# Reading an antibody interface on a DUF433 protein

The surface covered by this antibody Fv combined charged helices, exposed nonpolar side chains and neighbouring loops. It belonged to a bacterial DUF433 domain-containing protein. All structures and binding outcomes here came from computation, and none were measured.

Target sequence: MTAELVDAIPLSRDAHGVYRIGGNRVTLDLVVRAFNRGATPEEIAQDFPSLQLPDIYQVIGYYLKHGTELAEYFDRRNREEQQMLEAHREEWSPRGLRERLLARRPNR

Starting Fv: VH: QVQLVQSGAEVKKPGASVKVSCKASGYSITDLYMHWVRQAPGQGLEWIGEFDPEDGETNYNEKFKSKATMTVDTSTNTAYMELSSLRSEDTAVYYCASTHPSLHFGSPLYWGQGTLVTVSS VL: DIQMTQSPSSLSASVGDRVTITCSASSSRGFLYWYQQKPGKAPKLLIYDMDQLLSGVPSRFSGSGSGTDYTFTISSLQPEDIATYYCQQSNDISFTFGQGTKVEIK

Folding the sequences together gives this model.
């Protein structure tokens, strides 16, 4: 019988299907965004005092190894976020929408 | 969509306490990160604290730890903030504000209309 | 402990002018946000994650920055943009607002 060192990845899903780190409010999305913007795990620990440095390293390692498998999760998260933000927009109404559509047109 | 409706204006004497309510609709209050923010007349915004729905704990700005007590009542979907030992410098508009767990960012998106608390002798 | 320094404290500009507000943090380690507050109203979130425009917000508003220095721009000031603007930085345990910038029309 071969025994291997095994640690669970410190990610848990909440009732809304959101992965959170180490039983804290900080989401996988936030840590991954910070990492992809160039933050080190040590810098992330400074930015999110509730996180433990080992948990940050484990989560980033998991992301680097399984990023393709997480793509559906991040796509779903982005869609849900955009739907919530769209539901909030009504007081900026047609003028704001018109300006955004005009800003997306190719120049020239 | 989340809507936050706050209780009406209060006039208090120094030394009294006040309890401001913030009723949520659209989502259960146990799913909302609820913030309280104050704004003294002519002044900027000042964060008081936050209720974390995951563990039911409150995170206070150190300045307000002995002044404010934040609670929730899940049966009425209402958050409360009680201010104790009121002084004239506690005169301000008090806002509740929240974000939704489907948003990746933690800053308030939904704001109550504000509650004016006036402390005068 | 994050401290936010916002400047200018007030400004007056003409309709159509480009308006720029800056915000500096004592630490770069949180996420940065911009709020608009009109007189007698609650603040409204305009920009999240430094440069992401909230859905429905007019495209004349923009944000940028890196490290500890952040800029909020109104490309062409409109009469309805009279308000006080706040930067705000947050992490998982603390939230800090800048002092605010009151924007007026000449």

Antibody residues are marked HC (heavy chain) or LC (light chain) and numbered sequentially along each chain. Unmarked residues belong to the target. Each mutant was built on the running best, initially the starting Fv, and compared with it.

## CDR-H3 between the helices

HC H104D replaced a histidine that lay against Arg33 and Glu81 and hydrogen-bonded to the latter. The result was a predicted loss. The aspartate formed a salt bridge with Arg33 and hydrogen bonds to Thr27 and the Leu30 backbone, but it gave up Glu81 and sat near Asp29. Those costs probably outweighed the new bonds.

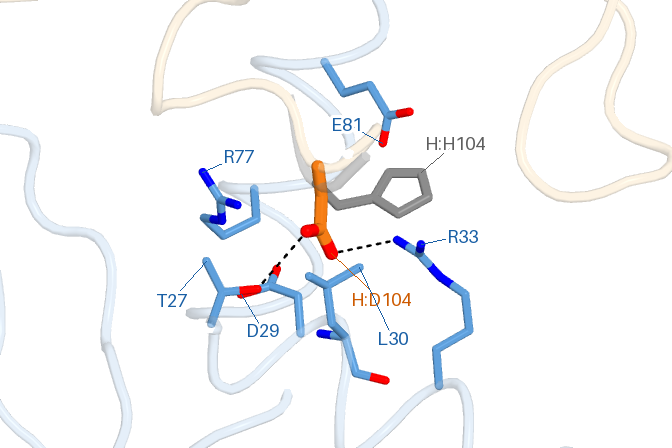
HC H104D near Asp29, Arg33 and Glu81, with the old side chain gray, the new one orange and target residues blue. Here and below, any dashes link polar atoms that lie close in one sampled model; the text counts only contacts that most of the models share.

HC F105S removed a ring that only grazed Leu85. Predicted binding fell. Serine made no lasting target contact, and LC Ser55 no longer rested against Glu86. The ring may have supported the loop's shape, since its own contact explained little.

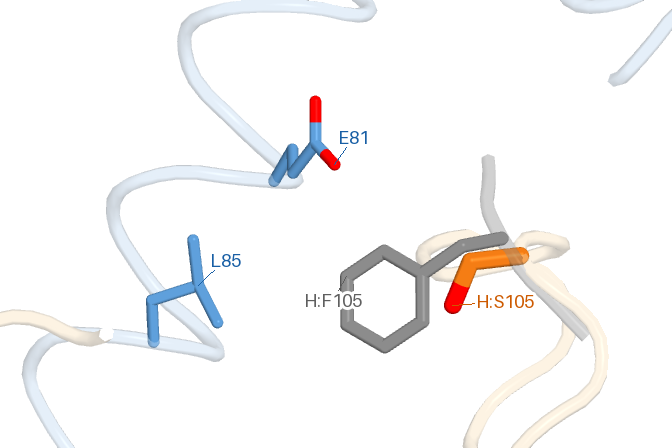
HC F105S beside Glu81 and Leu85.

HC P101E changed a proline at the fringe of His16, Val18 and Arg20, and brought a predicted loss. The glutamate lay near Asp14, suggesting charge repulsion, while hydrogen bonds from HC Tyr33 to Arg20 and HC His104 to Glu81 disappeared.

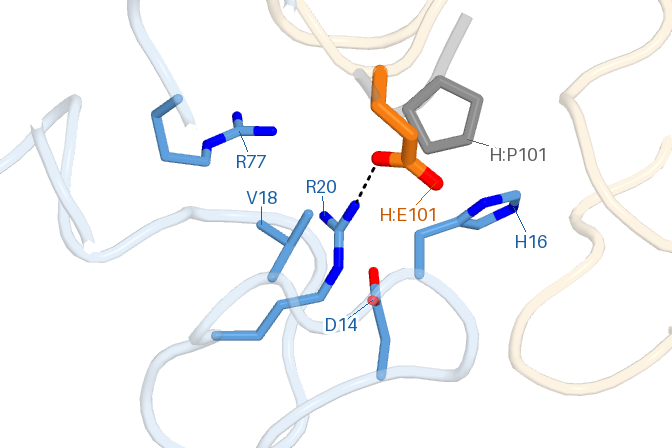
HC P101E among Asp14, His16, Val18 and Arg20.

## CDR-L1 at Leu30, and the base of CDR-H3

LC F31P replaced a ring nestled against Leu30 and Phe48. Predicted binding was essentially unchanged, and the starting Fv remained the running best. Proline kept only the Leu30 contact, suggesting that reaching Phe48 from here was dispensable.

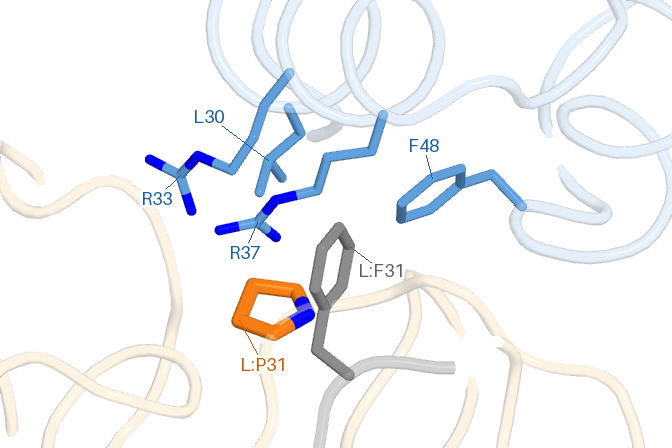
LC F31P with Leu30 and Phe48.

LC F31Y added a hydroxyl to that same ring. This produced a predicted loss. Tyrosine touched Leu30 and Arg33 but not Phe48, and its larger, polar-tipped ring may have fitted this spot poorly.

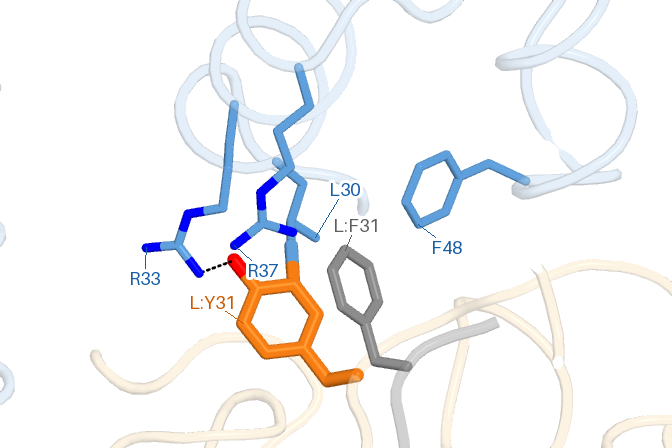
LC F31Y with Leu30, Arg33 and Phe48.

HC Y110T + LC F31L exchanged two aromatics, the first resting on His88 and the second on Leu30 and Phe48. A predicted gain made this mutant the running best. Threonine hydrogen-bonded to His88, and leucine preserved the nonpolar contact with Leu30. Either smaller side chain could have helped, as neither was tested alone.

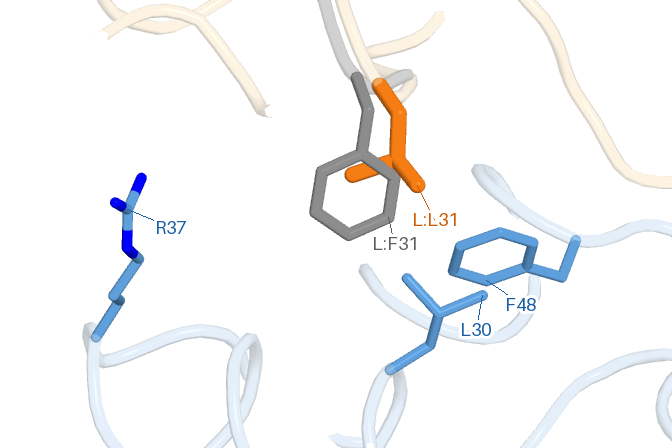
LC F31L beside Leu30, Arg37 and Phe48.

## Around Glu81, Met84 and Leu85

HC S102D + HC F105W altered a serine that touched His16 and made a backbone hydrogen bond with Arg77, plus a phenylalanine skimming Glu81 and Leu85. The predicted loss was large. Tryptophan bonded to Glu81 and leaned on Leu85, while aspartate kept the Arg77 bond but sat near Glu80. Repulsion there may have contributed, as may the loss of the backbone bond between HC His104 and Glu81.

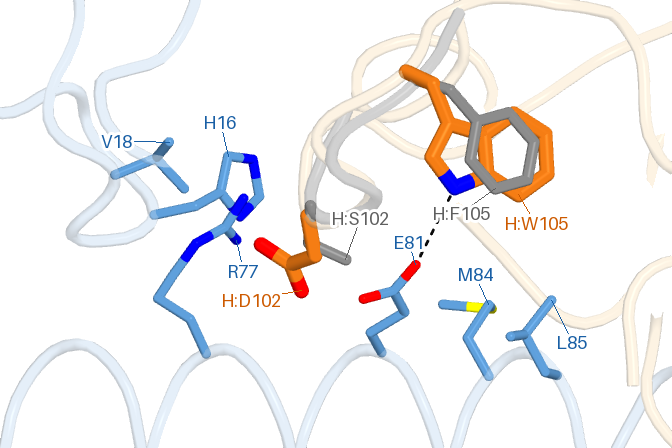
HC S102D + HC F105W near His16, Arg77, Glu81 and Leu85.

HC L103F + HC F105W enlarged both a leucine seated on Glu81, Met84 and Leu85 and that lightly engaged phenylalanine. Modelled binding weakened. HC Phe103 kept the leucine's partners, while the tryptophan reached Arg25, Val26, Leu30 and Phe48. HC His104 lost part of its hold on Glu81, so the added bulk may have displaced the loop.

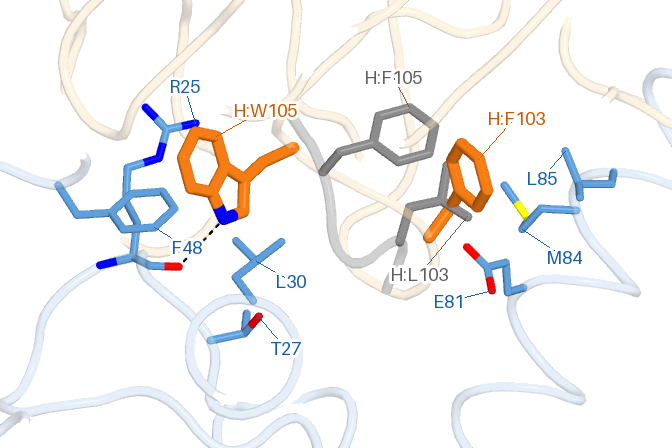
HC L103F + HC F105W with Arg25, Leu30, Phe48, Glu81, Met84 and Leu85.

LC Y48K replaced a framework tyrosine lying against Leu85. It came out as a predicted loss. Lysine formed a salt bridge with Glu81, but HC His104 lost its hydrogen bonds to that residue and HC Leu103 left Leu85. The new charge pair apparently competed with a more useful arrangement.

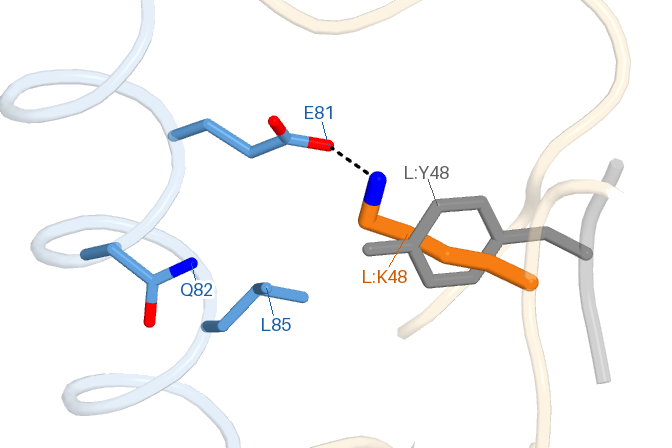
LC Y48K near Glu81, Gln82 and Leu85.

## CDR-H3 beside His16 and Arg20

HC H100D + HC L103F changed the histidine spanning His16 and Met84, along with the leucine on Glu81, Met84 and Leu85. A predicted loss followed. Aspartate retained only Met84, phenylalanine retained Glu81 and Leu85, and HC His104 loosened from Glu81. Poorer packing was a plausible cause, though neither mutation could be singled out.

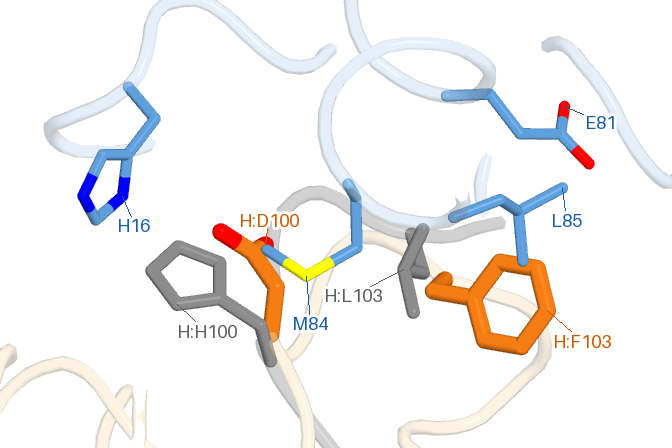
HC H100D + HC L103F with His16, Glu81, Met84 and Leu85.

HC P101K replaced the proline, which in the running best made a backbone hydrogen bond with Arg20. It delivered a predicted gain and was carried forward. Lysine kept that bond without adding a steady contact, and HC Thr110 lost its bond to His88, so the contacts did not explain the gain. Given the earlier result with glutamate, positive charge may have suited the neighbourhood of Asp14.

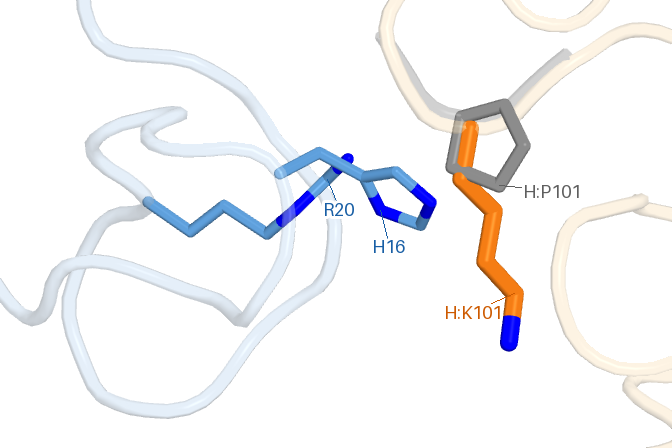
HC P101K beside His16 and Arg20.

## Across CDR-H3 and the light-chain loops

HC L109F + LC D51E changed a leucine touching His88 and an aspartate salt-bridged to Arg37. Predicted binding held level, and the pair was not kept. Phenylalanine contacted both Leu85 and His88, but glutamate lost Arg37, and LC Arg29 lost its bridge to Glu43. Added packing may have offset the missing charge pairs.

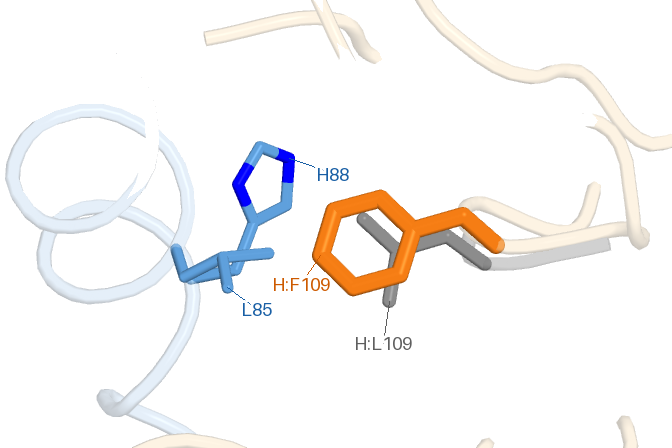
HC L109F beside Leu85 and His88.

HC L103F + HC G106I enlarged the leucine on Glu81, Met84 and Leu85 and a glycine that just brushed Arg25. There was little predicted change, so the running best stood. Phenylalanine kept the same partners and isoleucine settled against Arg25. The extra bulk seemed tolerated in this combination, without any benefit.

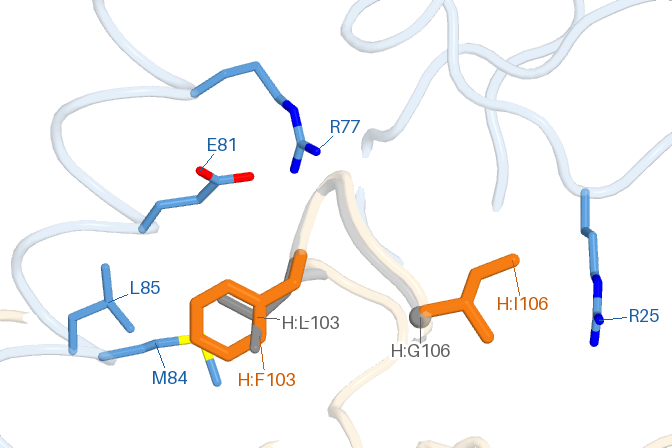
HC L103F + HC G106I with Arg25, Glu81, Met84 and Leu85.

HC H104Y + HC T110Y replaced the histidine that touched Asp29 and Leu30 and bonded to Glu81, and restored tyrosine where threonine scarcely reached His88. The pair gave a predicted loss. HC Tyr104 kept the histidine's neighbours but hydrogen-bonded to Arg33 instead of Glu81, while HC Tyr110 only grazed Met84 and His88. The missing Glu81 bonds offered one explanation, although the reversion could also have mattered.

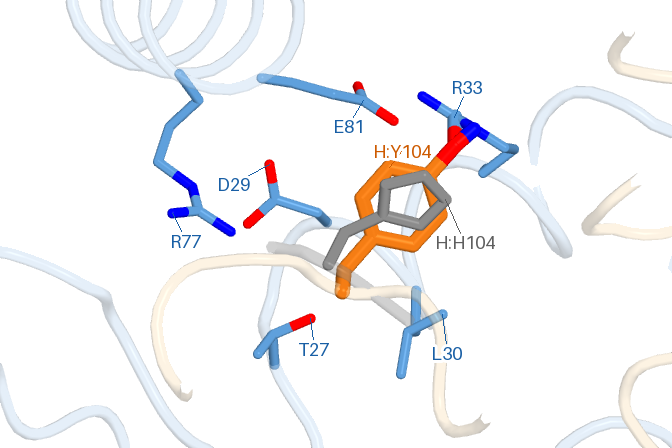
HC H104Y among Asp29, Leu30, Arg33 and Glu81.

LC G30S added a side chain where glycine had no lasting target contact. The prediction hardly moved, and the mutation was left behind. Serine lightly met Ala34, Arg37 and Asp47, while LC Arg29 traded its Glu43 salt bridge for contact with Asp47, perhaps an even exchange.

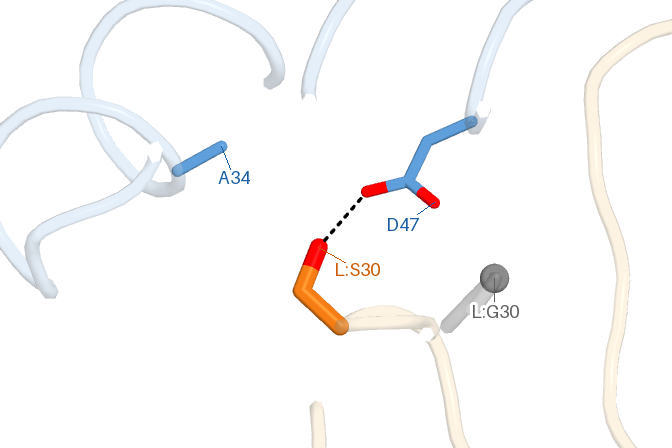
LC G30S near Ala34 and Asp47, with the previous binder overlaid on the new pose.

HC H100I + HC L109T replaced the histidine on His16 and Met84 and the leucine on His88. Predicted binding dropped sharply. Isoleucine held only Met84, while threonine touched Met84 and His88 and made a backbone hydrogen bond with the latter. HC Tyr27 left Met84, HC Leu103 left Leu85 and LC Ser55 lost its bond to Glu86, suggesting that the pair disturbed the fit along this helix.

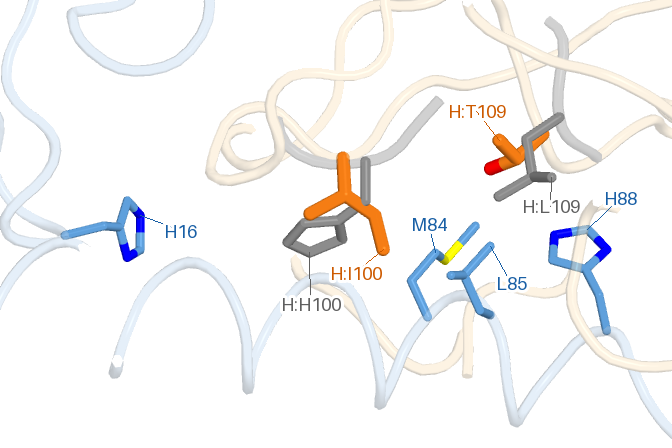
HC H100I + HC L109T with His16, Met84, Leu85 and His88.

## The whole interface

The best design overall carried HC P101K + HC Y110T + LC F31L, a large predicted gain over the starting Fv.

Final Fv: VH: QVQLVQSGAEVKKPGASVKVSCKASGYSITDLYMHWVRQAPGQGLEWIGEFDPEDGETNYNEKFKSKATMTVDTSTNTAYMELSSLRSEDTAVYYCASTHKSLHFGSPLTWGQGTLVTVSS VL: DIQMTQSPSSLSASVGDRVTITCSASSSRGLLYWYQQKPGKAPKLLIYDMDQLLSGVPSRFSGSGSGTDYTFTISSLQPEDIATYYCQQSNDISFTFGQGTKVEIK

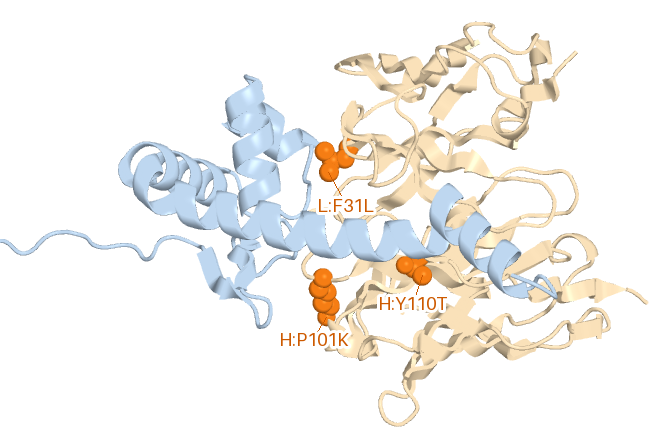
The final complex, with the target pale blue, the binder pale orange and side chains that differ from the start as orange spheres.

The predictions favored an interface centred on CDR-H3, with HC His104 hydrogen-bonding to Glu81, HC His100 spanning His16 and Met84, and a nonpolar side chain at HC 103 covering Met84 and Leu85. They also favored keeping HC Phe105, and LC Tyr48 against Leu85. Around this core lay salt bridges from HC Glu50 to Arg25, LC Asp49 to Arg33, LC Asp51 to Arg37 and LC Arg29 to Glu43, none tested in isolation.

Lysine was preferred at HC 101, and leucine at LC 31 together with threonine at HC 110. The changes to avoid, by these predictions, were acidic side chains in CDR-H3 near the target's own acids, tyrosine at LC 31, and new contacts gained at the expense of the existing hold on Glu81, Met84 and Leu85.